Biochemist: The target is ribosomal RNA large subunit methyltransferase H from Gemmatimonadota: MKVAVGVIGRAKGAVGDAISEYETRTRRYFTFESAELKEVAYRGRGDAPRVRDEEGKRLLARVPAGCDIVALHETGKAWDSPKLAAYLSDLQVRASPGAAFLIGGAYGLSDEILSRATHLLSLGAFTLPHEVARLVLTEQLYRAGTILRGEPYHKGRE

The starting binder is a 122-residue nanobody: QVQLQESGGGLVQPGGSLRLSCAASGFTFEPYVLYWVRQAPGEGREWVSVIIVFLNIIYYADSVKGRFTIARDNVKNTLYLLMDSLKSDDTAVYYCAALVEDPETLAISVHWGQGTQVTVSS

The predicted pose of the binder on its target:
Amino acid sequence: MKVAVGVIGRAKGAVGDAISEYETRTRRYFTFESAELKEVAYRGRGDAPRVRDEEGKRLLARVPAGCDIVALHETGKAWDSPKLAAYLSDLQVRASPGAAFLIGGAYGLSDEILSRATHLLSLGAFTLPHEVARLVLTEQLYRAGTILRGEPYHKGRE
Amino acid sequence: QVQLQESGGGLVQPGGSLRLSCAASGFTFEPYVLYWVRQAPGEGREWVSVIIVFLNIIYYADSVKGRFTIARDNVKNTLYLLMDSLKSDDTAVYYCAALVEDPETLAISVHWGQGTQVTVSS
């Protein structure tokens, strides 16, 4: 089964490097892929719905067939790492094609994505930069992998 | 019983400096992410600066780069925002926030302070 991340925009600098590291680690546990999709240019006041819709189409085009859609949204549930791990394990047991985790751009996710989402997932505050939200998600996917294999994982808190 | 309390706000002239503090009470600061957010009158909240604690990465909004510095003191369990070269556009209520991992469930939750007013005016 696939674990996919689709995001609007690119991560740069130290945050981008950290994301790449955690993506590499996550591939040890899952068939993992990520896609950075180009932002739609904002034309001015009142244009947000058009931008959301167009970016939503770009994101949906990258969802593998039959995958669950997990939309990152401020109204979503805050999953703990064991629950995320259990969710991924359940997909595997059911022979699901997988899950696609979607992160919108500055103007959020389209209504189409929100209505089609199997789950809404929150990473806490909606005010985080979207590349930081992506980093948090990617670290949580890696942590879920370590939980499923009973492997130690440390982030400097022992 | 996580509590965050900001202090250090006030009235300052353009070009002036302030240091904001955010004291944690009720627990040791065990954060996943620490950050400052501000809200100007009639505006939404906007992030100012972030520490990604588990990677020791610091991130600044473009509007404050080179003028603001985020720092933490783990002994005092305190987060700071050092603000230099203040402008009228920096007038806002400043909030500290912590994204905290529950040590038992590993769930991530956000905690906010009550805010401190910064006013930059001649």

Where do they meet?

Structural biologist: Numbering each chain sequentially, without an antibody scheme, the site includes the target's helical stretches from Ala14 to Tyr22 and Glu131 to Ile147, its loop from Leu123 to Pro129, and a patch around Asp80. Every structure and outcome here is computed, and none has experimental confirmation.

Biochemist: The start is our first working design. Its Glu101, in CDR3, forms salt bridges with target Arg143 and Lys155. Is Glu101Arg an improvement or a regression?

Structural biologist: Neither; predicted binding is on par, so Glu101 stays. The arginine pairs with target Glu139 but sits near the positive Arg143, so attraction and repulsion may cancel.

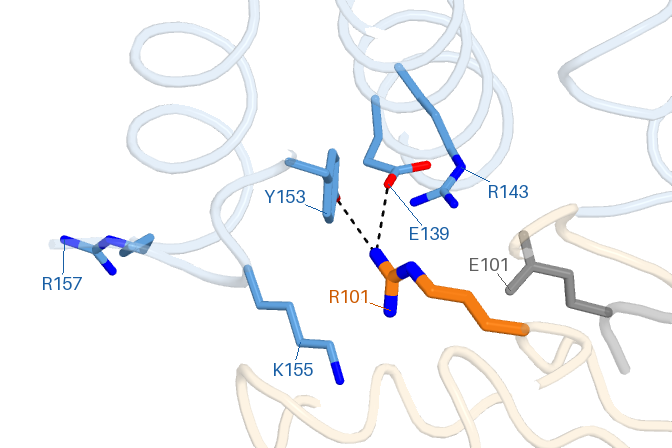
Glu101Arg near target Glu139, Arg143 and Lys155, with the old side chain gray, the new one orange and target residues blue. In every panel, a dashed line is a polar contact in that particular model; only those that persist from model to model count as bonds in the text.

Biochemist: If I replace those salt bridges using Glu101Tyr, does binding go down?

Structural biologist: No, it is predicted to hold steady, and the working design is unchanged. The tyrosine lies against target Arg143 and hydrogen-bonds to it, which may compensate for the lost charge pairs.

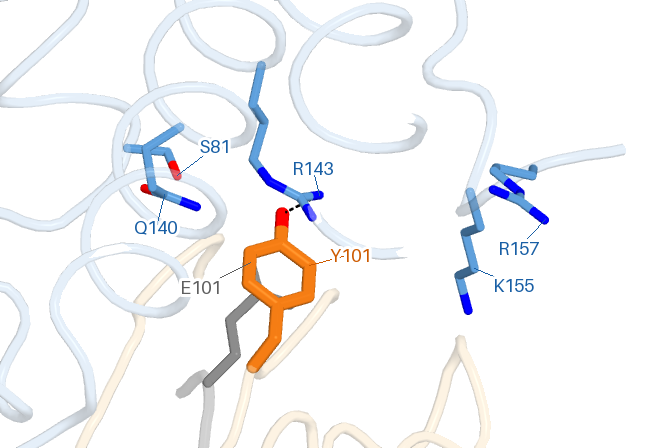
Glu101Tyr with target Ser81, Gln140, Arg143 and Lys155.

Biochemist: Binder Tyr59, in CDR2, touches target Val15 and Pro129 and hydrogen-bonds to Glu131. If Tyr59Trp/Glu101Val were built, would it beat the working design?

Structural biologist: Probably not; they come out even, so neither replacement is kept. The tryptophan rests on target Pro129, Glu131 and Val132 without the hydrogen bond, while the valine finds no steady partner. The salt bridges seem dispensable, though the replacements could mask each other.

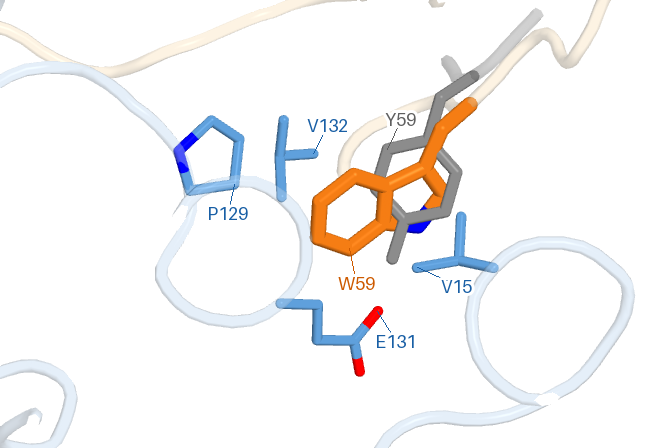
Tyr59Trp with target Val15, Pro129, Glu131 and Val132.

Biochemist: Leu55, also in CDR2, sits against target Ala18 and Leu135. Leu55Val: good idea or bad idea?

Structural biologist: Good idea; predicted affinity rises, and Val55 enters the working design. It keeps target Ala18 and trades Leu135 for Tyr22. A shorter, branched side chain probably fits more snugly against that helix.

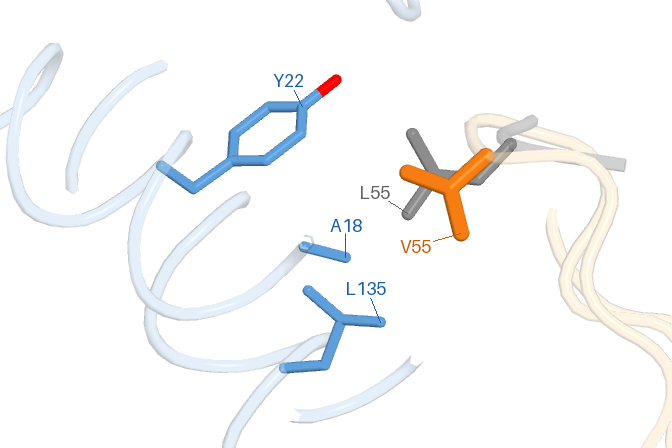
Leu55Val with target Ala18, Tyr22 and Leu135.

Biochemist: Its neighbor Phe54 contacts target Tyr22, Leu135, Val136 and Glu139, with a backbone hydrogen bond to Gly156. Should Phe54Arg bind worse?

Structural biologist: Yes, far worse in the prediction, so Phe54 stays. Arginine gains a salt bridge to target Glu139 and a hydrogen bond to Tyr153, but abandons the hydrophobic contacts and approaches the positive Arg143 and Lys155. The polar gains apparently cannot repay the loss of a well-packed ring.

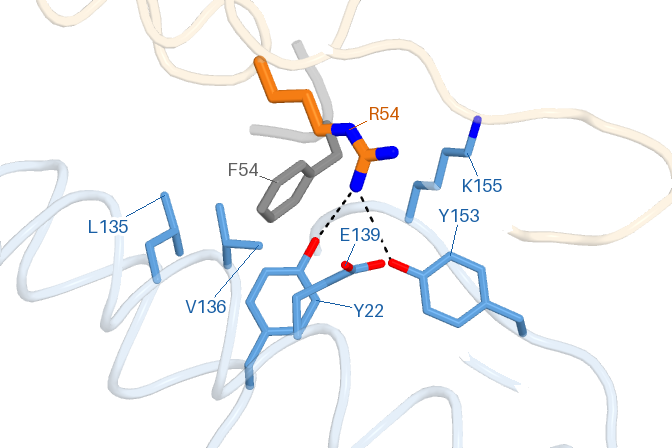
Phe54Arg with target Tyr22, Leu135, Val136, Glu139 and Tyr153.

Biochemist: In CDR1, Tyr35 leans on target Leu128. Is Tyr35His an improvement or a regression?

Structural biologist: A large predicted regression, and the mutant is dropped. It cannot be placed reliably on the target, so there are no new contacts to interpret. Perhaps the smaller, more polar ring covers the leucine poorly.

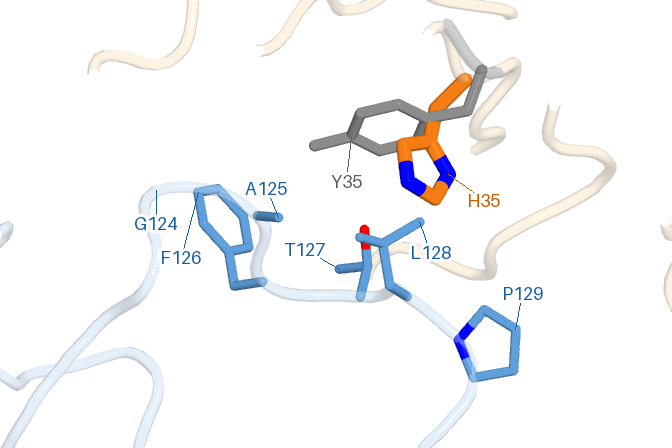
Tyr35His, overlaid on the working design's pose, with the target loop from Gly124 to Pro129.

Biochemist: Val33, in CDR1, only grazes target Leu128 and Val136, and binder Glu101 still has its salt bridges. If I introduce Val33Leu/Glu101Met, does binding go down?

Structural biologist: No, it is predicted to go up, and both replacements carry forward. Leucine reaches target Val132 and Val136, while methionine lies along Arg143, which also gains a hydrogen bond from binder Tyr32. Better nonpolar packing is plausible, but this mutant alone cannot divide the credit.

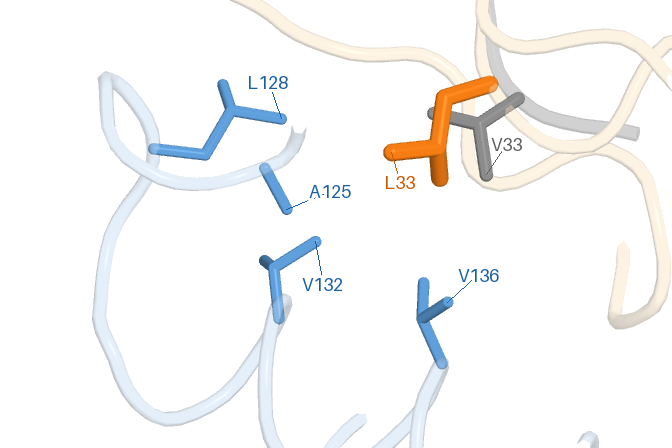
Val33Leu with target Leu128, Val132 and Val136.

Biochemist: Binder Met101 now rests on target Arg143. If Met101Gln were built, would it beat the working design?

Structural biologist: Probably not; they are predicted to be even, so methionine remains. Glutamine keeps that contact and adds hydrogen bonds to target Ser81 and Arg143. These may only repay the cost of taking its amide out of water.

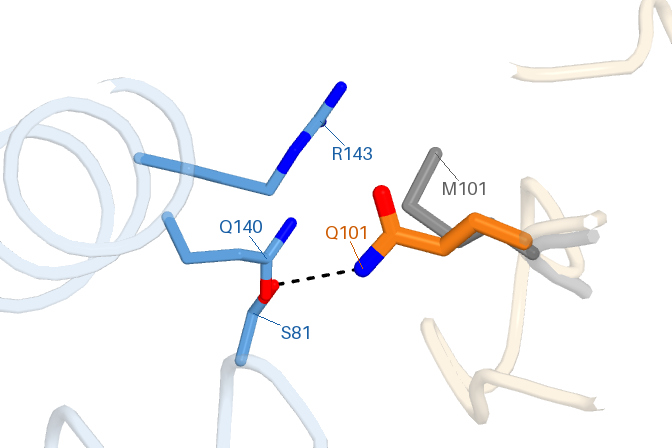
Met101Gln with target Ser81, Gln140 and Arg143.

Biochemist: In CDR3, Leu106 touches target Pro82 and Ile147, and Ala107 brushes Asp80. Is Leu106Gly/Ala107Leu a good idea or a bad one?

Structural biologist: Neither, really; modelled binding holds steady, and the pair is left out. Glycine only skims target Asp80, Ser81 and Pro82, and the new leucine hardly reaches Asp80. Side-chain packing here seems to contribute little.

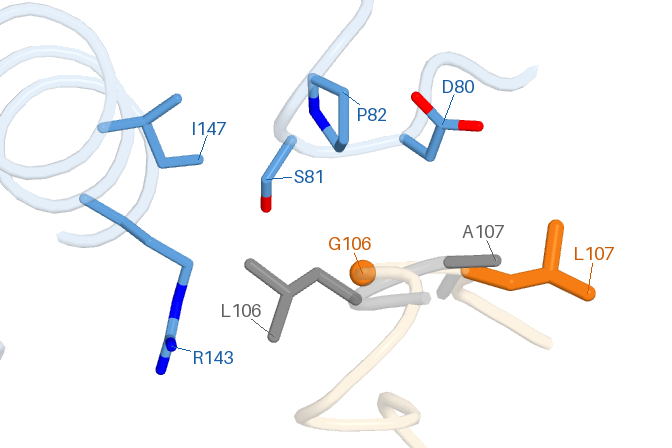
Leu106Gly/Ala107Leu with target Asp80, Ser81, Pro82 and Ile147.

Biochemist: Binder Leu33 contacts target Val132 and Val136. Should reverting it with Leu33Val weaken binding?

Structural biologist: No, it should be about the same, and Leu33 stays. Valine touches target Leu128 instead, and binder Tyr32 loses its bond to target Arg143. This suggests the earlier gain does not depend on leucine and may owe more to binder Met101.

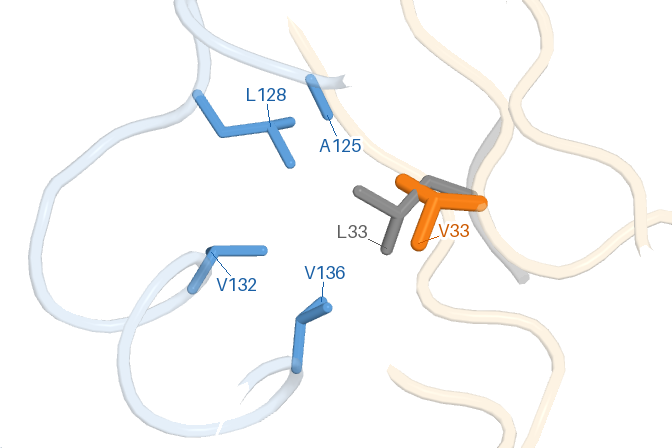
Leu33Val with target Leu128, Val132 and Val136.

Biochemist: Ile108, in CDR3, sits against target Asp80. Is Ile108Leu an improvement or a regression?

Structural biologist: A predicted improvement, which joins the working design. Leucine lies against target Gln140, and binder Leu106 gains a backbone-to-backbone hydrogen bond with target Ser81. The two side chains are the same size, so moving the branch point probably lets the loop settle better.

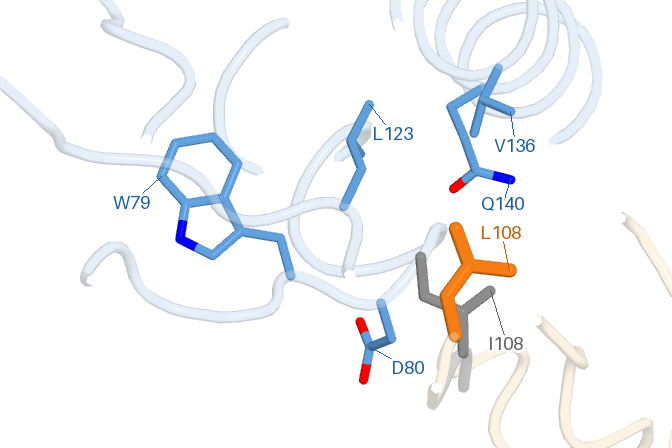
Ile108Leu with target Trp79, Asp80, Leu123 and Gln140.

Biochemist: Next door, binder Ala107 has just a glancing contact with target Asp80. If I introduce Ala107Gly, does binding go down?

Structural biologist: No, computed binding holds steady, and alanine is retained. Glycine meets Asp80 just as lightly, so the methyl group probably does little at the interface.

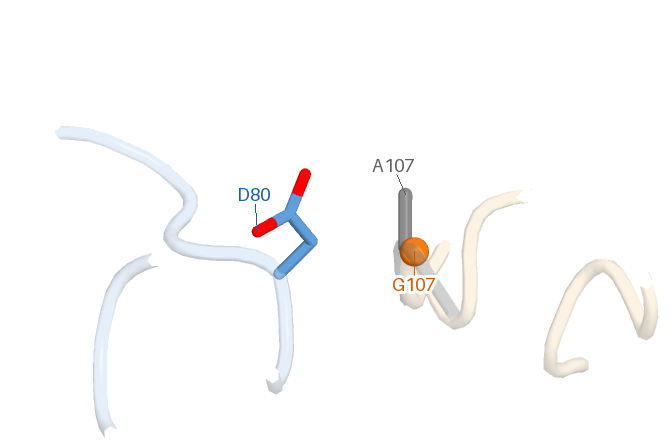
Ala107Gly with target Asp80.

Biochemist: Val110, in CDR3, rests on target Gly124. If Val110Asn were built, would it beat the working design?

Structural biologist: Probably not; the prediction puts them level, so valine stays. Asparagine scarcely reaches Gly124, which suggests that this small contact carries little weight.

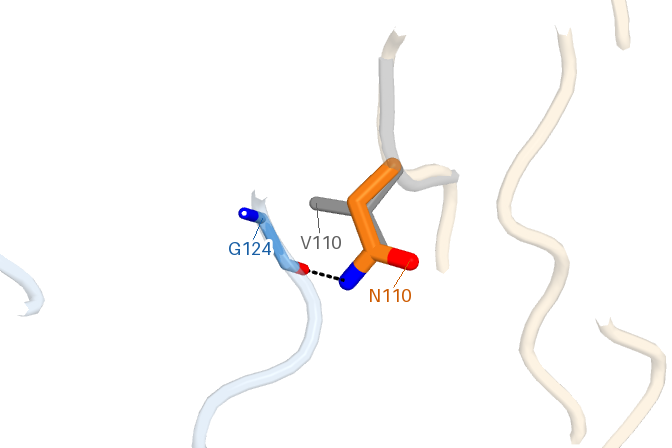
Val110Asn with target Gly124.

Biochemist: Back to binder Leu33, against target Val132 and Val136. Leu33Met: good idea or bad idea?

Structural biologist: Bad idea; predicted binding drops sharply, so leucine remains. Methionine keeps only target Val136. Binder Trp47 and Val50 lose target Leu128, and binder Tyr32 loses its bond to target Arg143, although new contacts form elsewhere. Valine shares some of these losses without penalty, so the likelier problem is that the longer chain shifts the surrounding interface.

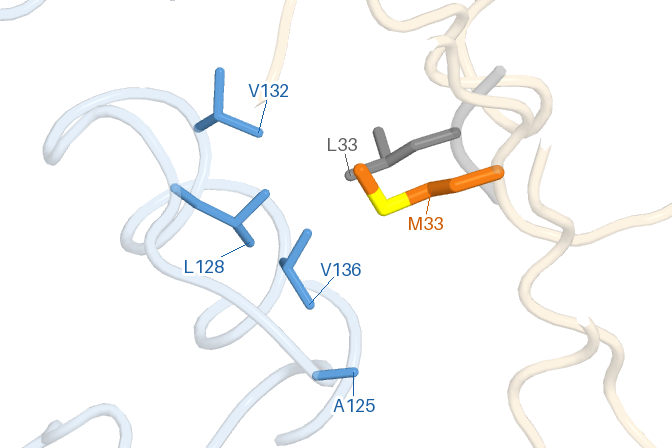
Leu33Met with target Leu128, Val132 and Val136.

Biochemist: Binder Leu106 touches target Ser81 and Pro82 and makes that backbone hydrogen bond. Should Leu106Glu bind worse?

Structural biologist: No, about the same is expected, and the working design stands. Glutamate keeps the bond to Ser81 and the contact with Pro82. A backbone interaction needs no particular side chain, which may explain the tolerance.

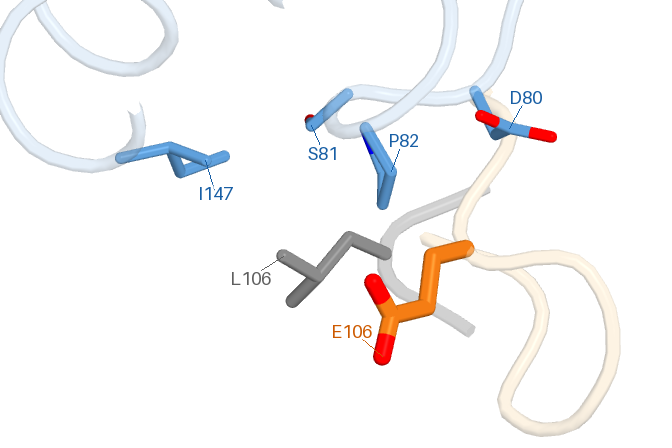
Leu106Glu with target Asp80, Ser81 and Pro82.

Biochemist: Binder Tyr35 still leans on target Leu128. Is Tyr35Arg an improvement or a regression?

Structural biologist: A predicted regression, so it is set aside. Arginine keeps Leu128 and hydrogen-bonds to the backbone of target Phe126, but binder Tyr32, Leu99 and Leu106 lose interactions with target Arg143, Val136 and Ser81, respectively. A long, charged side chain may suit this largely nonpolar loop poorly and displace the binder.

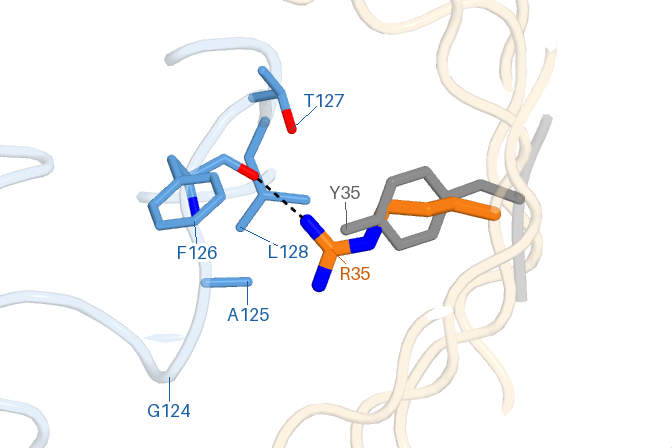
Tyr35Arg with target Phe126, Thr127 and Leu128.

Biochemist: Glu30, in CDR1, has no steady target contact. If I introduce Glu30Ala/Tyr35Phe, keeping a ring where tyrosine meets target Leu128, does binding go down?

Structural biologist: Yes, it drops in the prediction, and neither replacement is kept. Alanine likewise has no steady partner, while phenylalanine contacts target Phe126 instead of Leu128. Binder Leu99 loses target Val136, and the backbone bond to target Ser81 disappears. The missing hydroxyl is the likelier cause, perhaps because it helps position the ring, but Glu30Ala cannot be excluded.

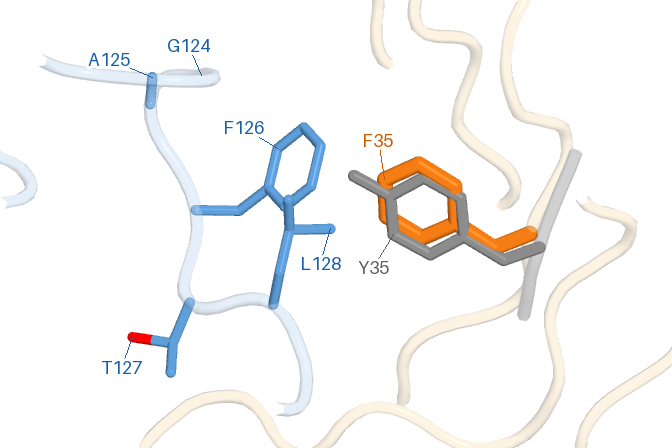
Tyr35Phe with target Phe126, Thr127 and Leu128.

Biochemist: Which design comes out best overall?

Structural biologist: The one carrying Val33Leu/Leu55Val/Glu101Met/Ile108Leu, which has a confidently modelled interface and is predicted to bind far better than the start: QVQLQESGGGLVQPGGSLRLSCAASGFTFEPYLLYWVRQAPGEGREWVSVIIVFVNIIYYADSVKGRFTIARDNVKNTLYLLMDSLKSDDTAVYYCAALVMDPETLALSVHWGQGTQVTVSS

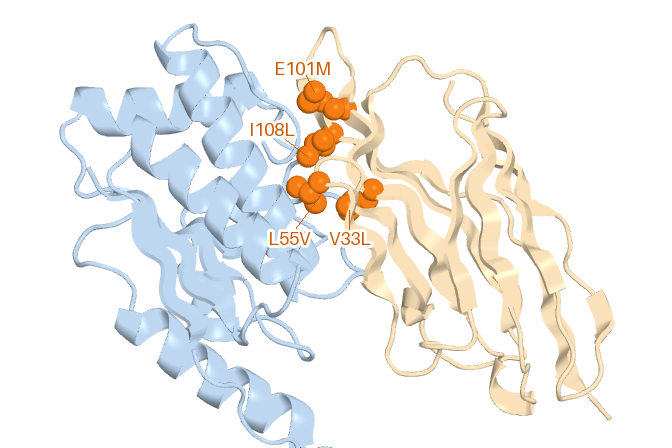
The whole final complex, with the target pale blue, the binder pale orange and the side chains of Val33Leu/Leu55Val/Glu101Met/Ile108Leu as orange spheres.

Biochemist: So what does this target want from a binder?

Structural biologist: The predictions favor a closely fitted, mostly hydrophobic surface. That means binder Phe54 against target Tyr22, Leu135 and Val136, and binder Tyr35 against target Leu128. Aliphatic shape matters too: on the binder, valine is favored at 55, leucine at 108, and leucine or valine at 33. Binder Tyr32 and Tyr59 supply hydrogen bonds to target Glu139 and Glu131, respectively.

Binder position 101 needs no salt bridge, with methionine and glutamine serving about equally beside target Arg143, and binder positions 106, 107 and 110 tolerate the replacements tried. The predictions argue against arginine at 54, methionine at 33, and histidine, arginine or probably phenylalanine at 35. Here an added polar bond is not expected to help if it costs established packing.